# Mutating a nanobody against a tetratricopeptide repeat protein

A protein surface that mixes hydrocarbon with charge poses a chemical problem. Nonpolar side chains are favorably buried, but charged ones give up water at a cost unless they find a partner. The site considered here, on a tetratricopeptide repeat protein from Bacteroidota, presented both kinds on its helices and loops.

Target sequence: MSPRIEKIIAMLQQSPSDCFLHHALALEYVKLGNDQNARQHFESNLKNDSDYLATYYHLGKLLEREGETEQALAMYERGMQVAQKVKDNHTYNELQAAYDDLAY

The binder was a nanobody of 123 residues, with three binding loops, CDR1 to CDR3.

Starting sequence: EVQLVESGGGLVQPGGSLRLSCAASGFSFSNYALGWFRQAPGQEREFVALIFGSQGVADYSDSARGRFTISRDNAKNTVYLQMNSLKPEDTGVYFCAALEGFFLSREGDAKYWGQGTQVTVSS

Modelled complex:
């Protein structure tokens, strides 16, 4: 097991529901090419906090790699709605660019 | 526009203390790990401290642990680094960073960087 994954899991023992840690764990699985575990953690994170903005972009990119184009576009759209809600214009523009690159 | 603005650097004697501040704007603070990196003259930028999560969990490099304390004030979108027992080897430019991923030793994981503030520990 990756030393980074071991460290994140240990930190989760102190903060089991922390969305940043779950998101970070998913990113580590992406780096290992373990998209199955990564997707589980991204999806679970959004279930726990649908306003966790960063997860929409990364889950969208994962879904693109898996050929799930329609689901990826949906993640980018939902992410843009959350970005507007929390007034994060920079992330909104990143999500818009990802959406446009995929859709057109 | 995303901005990270550091302040509080300066000249201090060995054994002294400094408190660095980093004011953040233009992004959602809660979705990032916030941290400090430093670059000594002629050296690569290195990790110093990180704070993340809703509870403000902190992690430190070996050289910072026990001497430095990272904290934050979410209402002010500001992160702090209290540096005690400063040594000449702590001299360098200190950068505030916002990280999406959690990579305790890698500057390449930072999405946003500040401009840096100089810390000089004069021997």
């Amino acid at each position: 097991m990756s030393p980074r994954i071991e460290k994140i899991i240990a930190m989760l023992q102190q903060s089991p529901s922390d969305c940043f840690l779950h998101h970070a764990l998913a990113l580590e699985y992406v780096k290992l090419g373990n998209d199955q575990n990564a997707r589980q953690h991204f999806e679970s994170n959004l279930k726990n906090d649908s306003d966790y903005l960063a997860t929409y972009y990364h889950l969208g990119k994962l879904l693109e790699r898996e050929g799930e184009t329609e689901q990826a576009l949906a993640m980018y759209e939902r992410g843009m709605q959350v970005a507007q809600k929390v007034k994060d214009n920079h992330t909104y523009n990143e999500l818009q660019a990802a959406y446009d690159d995929l859709a057109y | 526009e995303v901005q990270l603005v550091e302040s509080g650097g300066g000249l201090v004697q060995p054994g002294g203390s400094l408190r660095l501040s980093c004011a953040a704007s233009g992004f959602s603070f809660s979705n990032y790990a916030l941290g400090w990196f430093r670059q000594a003259p002629g050296q690569e930028r290195e990790f110093v401290a990180l704070i993340f999560g809703s509870q403000g969990v902190a992690d430190y490099s070996d050289s910072a642990r026990g001497r430095f304390t990272i904290s934050r004030d979410n209402a002010k979108n500001t992160v702090y680094l209290q540096m005690n027992s400063l040594k000449p080897e702590d001299t360098g430019v200190y950068f505030c960073a916002a990280l999406e991923g959690f990579f305790l030793s890698r500057e390449g994981d930072a999405k946003y960087w500040g401009q840096g503030t100089q810390v000089t520990v004069s021997s």

All structures and effects on binding described here were inferred by computation, not observed. A script chose the mutations, and each mutant was built on the running best and compared with it. Numbering runs sequentially along each chain rather than by an antibody scheme, and mutated residues always belong to the binder.

## D59->Y, E100->L and F103->T

In the starting design, D59 of CDR2 formed a salt bridge with target K7 and lay against M11. In CDR3, E100 hydrogen-bonded to target H58, and F103 grazed target R4. Here D59->Y, E100->L and F103->T together sharply lowered predicted binding, and the starting design was retained.

The mutant could not be placed reliably on the target, so its contacts were unknown. Removing carboxylates that had polar partners was a plausible cause, although no single mutation could be blamed.

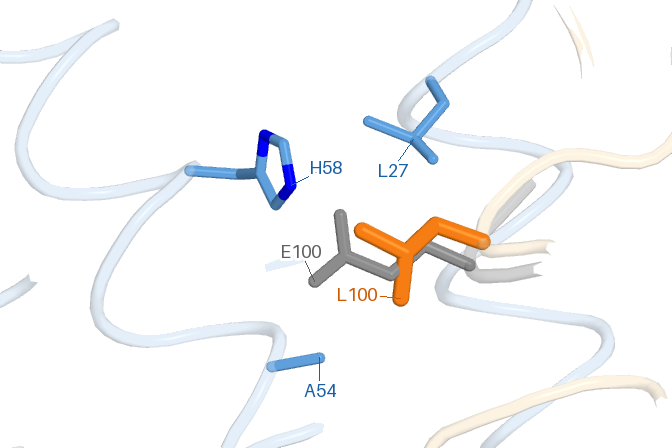
E100->L is shown with the old side chain in gray, the new one in orange and target L27, A54 and H58 in blue. In every panel, a dashed line is a polar contact in that particular model; the discussion ignores those that don't recur across predictions.

## F102->L

F102 of CDR3 rested against target I8 and M11. For F102->L, modelled binding to the target was about steady, and the mutation was not carried forward.

Leucine touched target M11 and F20. Elsewhere, binder F103 met target I8 and binder K111 hydrogen-bonded to target T91, while framework V2 left target H90. One set of contacts had apparently been traded for another of similar worth.

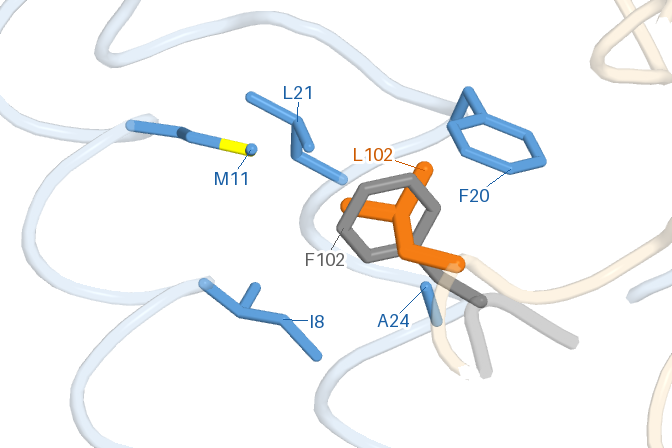
F102->L is shown among target I8, M11, F20, L21 and A24.

## V57->F

V57 of CDR2 only just reached target S15. The predicted effect of V57->F on binding, judged against the running best, was an improvement, and this mutant took its place.

The ring lay against target M11, Q14 and L21. Nearby, binder S54 gained a hydrogen bond to target D18, and binder Q55 bonded to the backbone of target Q14 and touched S15. The larger side chain probably covered nonpolar surface beyond the reach of valine and helped seat the loop.

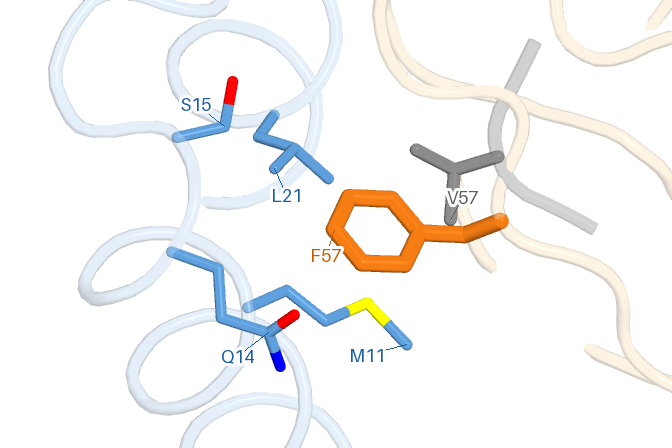
V57->F is shown beside target M11, Q14, S15 and L21.

## N31->V, F52->M and G101->L

N31 of CDR1 lay against target Y52, bonded to it through its own backbone, and also hydrogen-bonded to the backbone of target L53. F52 of CDR2 contacted target M11, F20 and L21, while G101 of CDR3 skimmed target F20, A24 and L27. Together, N31->V, F52->M and G101->L left the nanobody a much weaker predicted binder, and they were discarded.

No dependable model of the complex emerged. Leucine may have been too bulky for the glycine's space, and valine lacks asparagine's hydrogen-bonding amide, but the effects could not be separated.

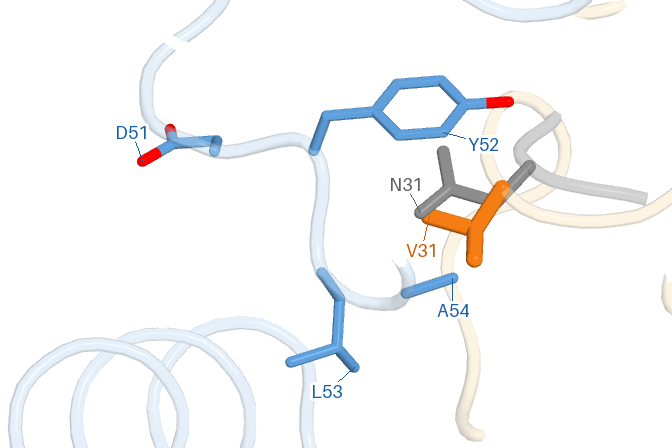
N31->V is shown near target D51, Y52, L53 and A54.

## S28->T, E100->D and F102->Y

S28 of CDR1 brushed target L53, V86 and D88. E100 touched target A54 and hydrogen-bonded to H58, and F102 contacted target I8. The computed affinity of the mutant carrying S28->T, E100->D and F102->Y was seemingly about the same as that of the running best, which stayed in place.

T28 hydrogen-bonded to target D88 through both side chain and backbone. D100 kept the bond to target H58 and added one from its backbone to H23, but lost A54. Y102 lay against target K7 and I8 and hydrogen-bonded to K7, while binder N31 reached target A54. The added hydrogen bonds thus brought no evident net benefit.

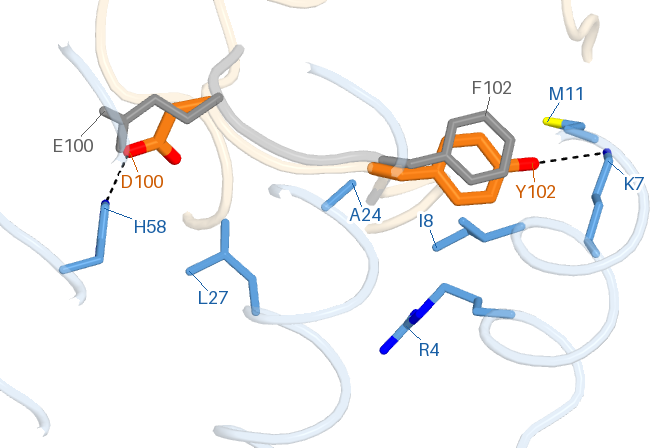
F102->Y and E100->D are shown with target K7, I8, M11, H58 and nearby residues.

## F27->N and Y112->N

F27 of CDR1 made marginal contact with target D88, and Y112 of CDR3 leaned on target H90. Of the two, the running best and the mutant with F27->N and Y112->N, the better predicted binder was the running best, which was kept.

N27 hydrogen-bonded to the backbone of target K87, and binder F103 reached target K31, but N112 had no lasting partner. Losing the ring against H90 may have outweighed these gains, or F27 may have supported the shape of its own loop.

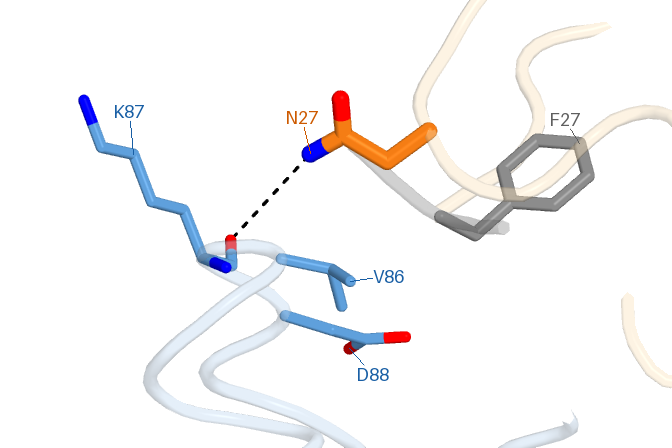
F27->N is shown beside target V86, K87 and D88.

## S28->T and F102->Y

In the running best, S28 still brushed target L53, V86 and D88, and F102 still touched target I8. Here S28->T and F102->Y raised predicted binding, and both were carried forward.

T28 again hydrogen-bonded to target D88, Y102 spread across target K7, I8 and M11, and binder N31 reached target A54. Either mutation could have supplied the gain. The earlier triple mutant differed only by E100->D, which suggested that shortening that acid had cancelled the pair's benefit.

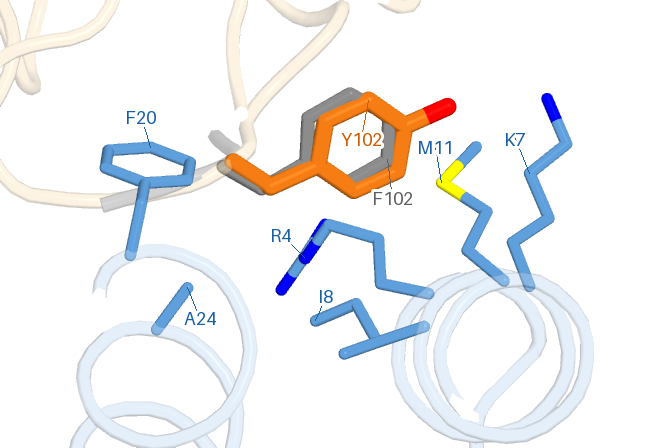
F102->Y is shown among target R4, K7, I8, M11, F20 and A24.

## F57->A

F57 now covered target M11, Q14, S15 and L21. For F57->A, computed binding to the target was lower, so phenylalanine stayed.

Alanine made no persistent contact with the target. Cutting a side chain back to a methyl group tests what the rest contributed, and this loss supported the inference that the ring itself mattered.

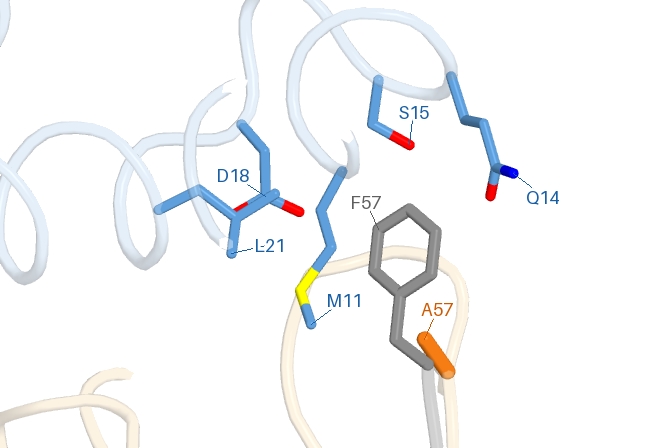
F57->A is shown with target M11, Q14, S15, D18 and L21.

## S105->D

S105 of CDR3 had no regular partner on the target. The predicted effect of S105->D, judged against the running best, was roughly neutral, and serine was retained.

Aspartate found no partner either. Its charge presumably remained in water, where it neither helped nor hindered.

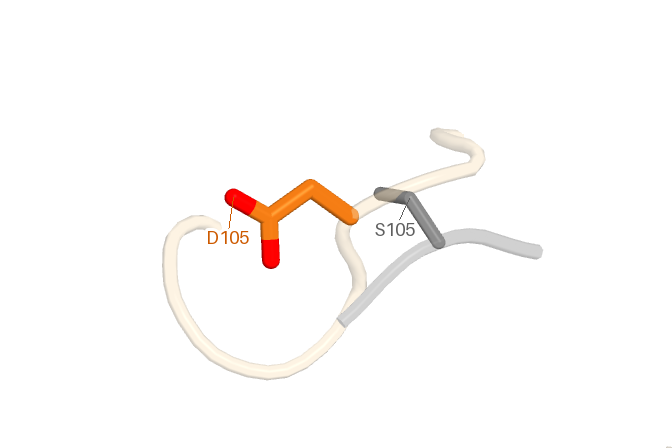
S105->D is shown with no target residue close enough to be drawn.

## A33->G and S105->D

A33 of CDR1 sat against target F20, while S105 remained free of the target. A33->G with S105->D left the nanobody an about equally good binder in the prediction, and neither was adopted.

Glycine scarcely reached target F20, and binder N31 lost target A54. D105 did form a salt bridge with target R4, but binder R106 now lay against R4 and near the like charge of target K31. Repulsion or lost packing may have offset the new ion pair.

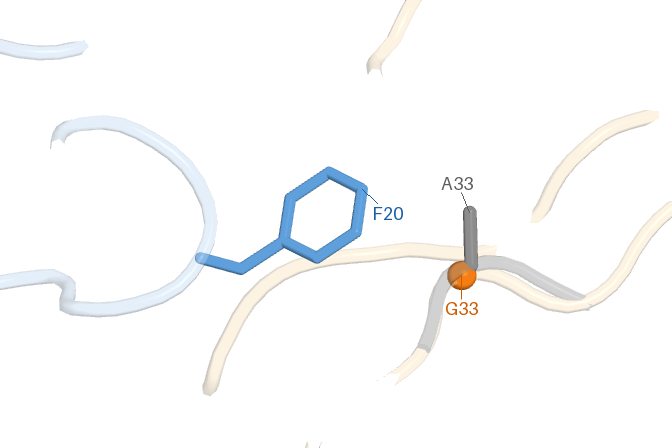
A33->G is shown next to target F20.

## F57->T

The ring of F57 lay across target M11, Q14, S15 and L21. The F57->T mutant's modelled affinity was seemingly lower than that of the running best, and it was set aside.

Threonine held no stable contact. Binder E100 settled against target H58, and binder R106 again approached target K31. Valine, alanine and threonine had all fallen short of phenylalanine, suggesting that position 57 needed reach.

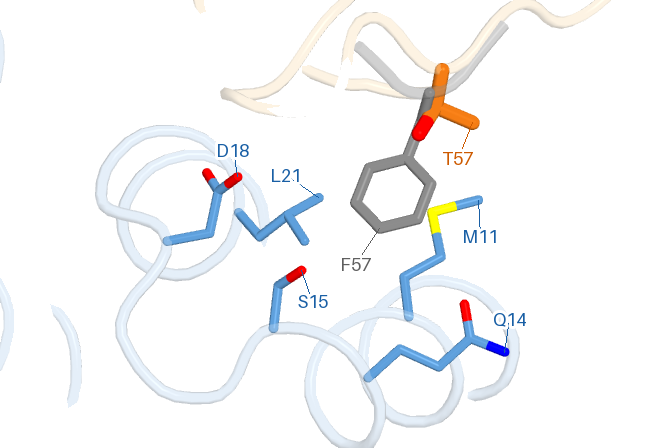
F57->T is shown with target M11, Q14, S15, D18 and L21.

## A33->G, F52->V and R106->D

A33 touched target F20, F52 touched target M11, F20 and L21, and R106 of CDR3 had no consistent contact. Of the running best and the mutant with A33->G, F52->V and R106->D, the better predicted binder was the mutant, which became the running best.

G33 only grazed target F20, V52 retained F20 alone, and D106 had no steady partner. Binder E100 gained target A54 and binder Y112 bonded to target D88. However, binder T28 lost its bonds to D88, binder V2 left target H90, and binder D109 neared the like charge of target E28.

These contacts did not explain the gain. Reversing a positive charge in the vicinity of target R4 and K31 may have helped at longer range, but R106->D was never tested alone.

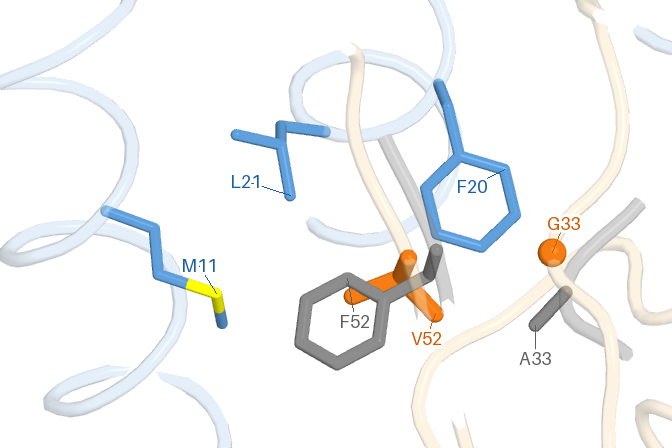
F52->V and A33->G are shown with target M11, F20 and L21.

## D59->Y

D59 still formed its salt bridge with target K7. Here D59->Y greatly lowered predicted binding, and aspartate was kept.

Tyrosine lay against target K7 and M11 but could not pair with the lysine's charge. Binder V2 and T28 regained their former contacts, while binder E100 lost target A54 and binder Y112 lost its bonds to target D88 and T91. The salt bridge was probably worth far more than the packing that replaced it, which also fitted the outcome of the first mutant.

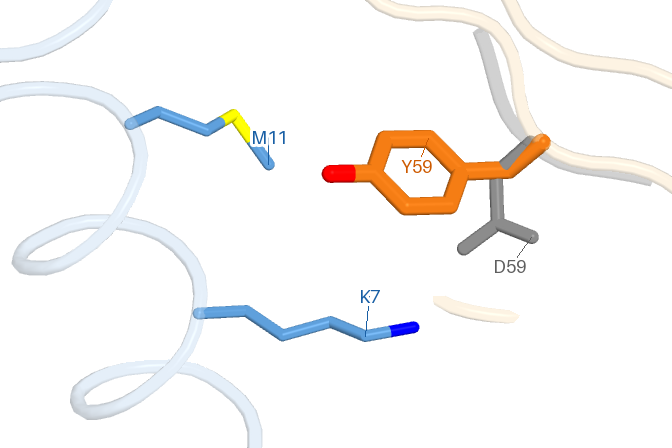
D59->Y is shown beside target K7 and M11.

## S105->D alongside D106

S105, now next to an aspartate, still lacked a lasting contact. For S105->D, expected binding to the target was higher, and the mutation joined the running best.

D105 formed salt bridges with target R4 and K31, and the backbone of binder F103 hydrogen-bonded to that lysine. Both earlier mutants containing S105->D had been neutral, and both carried R106, whose positive charge may have opposed a close approach to this basic patch. Position 52 had also changed, so the cause was uncertain, but the mutation's value evidently depended on its background.

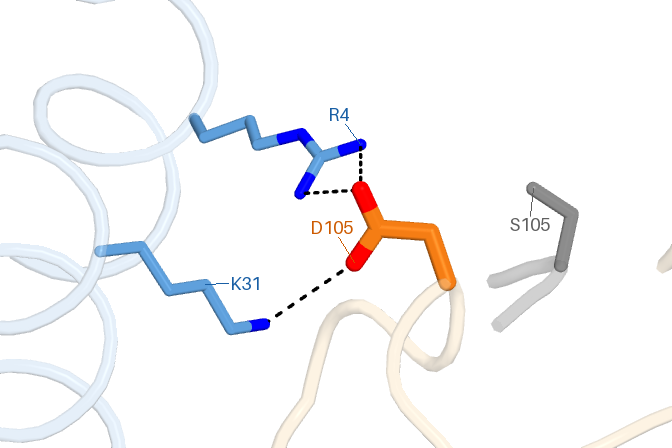
S105->D is shown with target R4 and K31, with the old binder laid onto the new pose.

## N31->G, L99->Y and D109->S

Binder N31 lay against target Y52 and bonded to it through its backbone. In CDR3, L99 skimmed target F20, and D109 formed a salt bridge with target K31. The effect of N31->G, L99->Y and D109->S on modelled binding was a large reduction, and all were dropped.

G31 kept only the backbone bond, Y99 still hardly reached target F20, and S109 had no firm contact. Binder F103 also lost its backbone bond to target K31. A looser hold on target Y52 and K31 was a likely cause, though the bulk of tyrosine could have contributed.

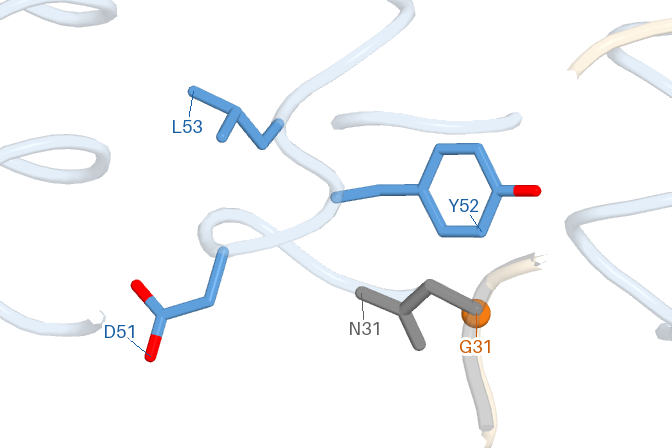
N31->G is shown near target D51, Y52 and L53.

## S54->L

S54 of CDR2 hydrogen-bonded to target D18 through both its hydroxyl and its backbone. S54->L was predicted to leave the nanobody about as good a binder, and serine remained.

Leucine preserved the backbone bond, and binder Q55 gained contact with target Q14. The hydroxyl's bond was apparently either of little value or repaid by this packing.

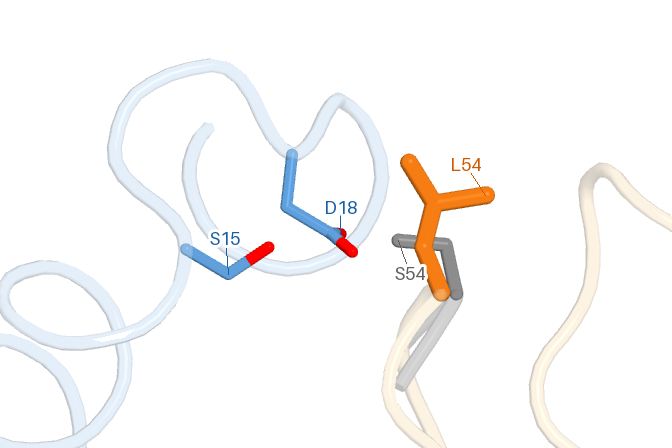
S54->L is shown beside target S15 and D18.

## G33->K

G33 lay just within reach of target F20. The G33->K mutant's computed affinity was seemingly far lower than that of the running best, and glycine was kept.

The complex could not be modelled with confidence. Since alanine and glycine had both been accommodated, a long, charged side chain probably found neither room nor a partner beside the target's aromatic ring.

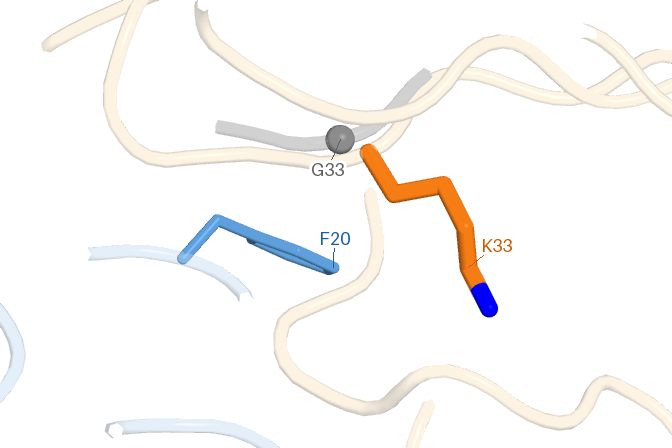
G33->K is shown next to target F20.

## The final design and what the target wants

The overall best design carried S28->T, A33->G, F52->V, V57->F, F102->Y, S105->D and R106->D. It was predicted to bind far better than the starting design, through a confidently modelled interface.

Final sequence: EVQLVESGGGLVQPGGSLRLSCAASGFTFSNYGLGWFRQAPGQEREFVALIVGSQGFADYSDSARGRFTISRDNAKNTVYLQMNSLKPEDTGVYFCAALEGYFLDDEGDAKYWGQGTQVTVSS

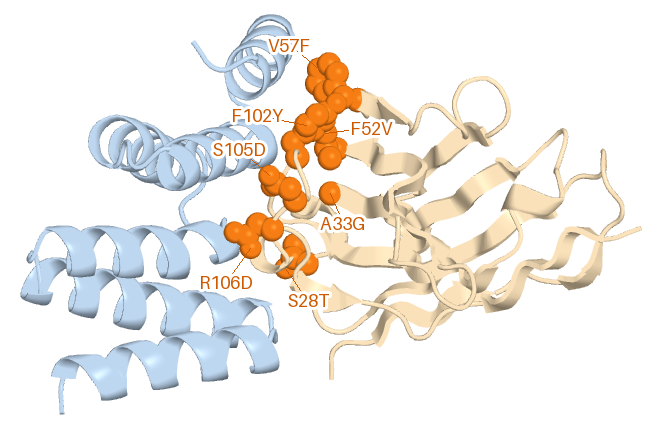
The whole final complex is shown with the target in pale blue, the binder in pale orange and the side chains that differ from the start as orange spheres.

The predictions favored a large hydrophobic side chain at binder position 57, covering target M11 and L21, and an acid at 59, paired with target K7. They also favored an acidic CDR3, with D105 and D109 facing the basic patch of target R4 and K31, and aspartate replacing arginine at 106. T28 and Y102 were favored as a pair, although only the tyrosine kept its contacts, lying against target K7 and M11.

Less direct evidence, from combined mutations, supported keeping binder N31 against target Y52, binder E100 at target H58 and binder Y112 on target H90. The predictions disfavored small residues at 57, lysine in place of a small residue at 33, and trading the salt bridge at 59 for aromatic packing.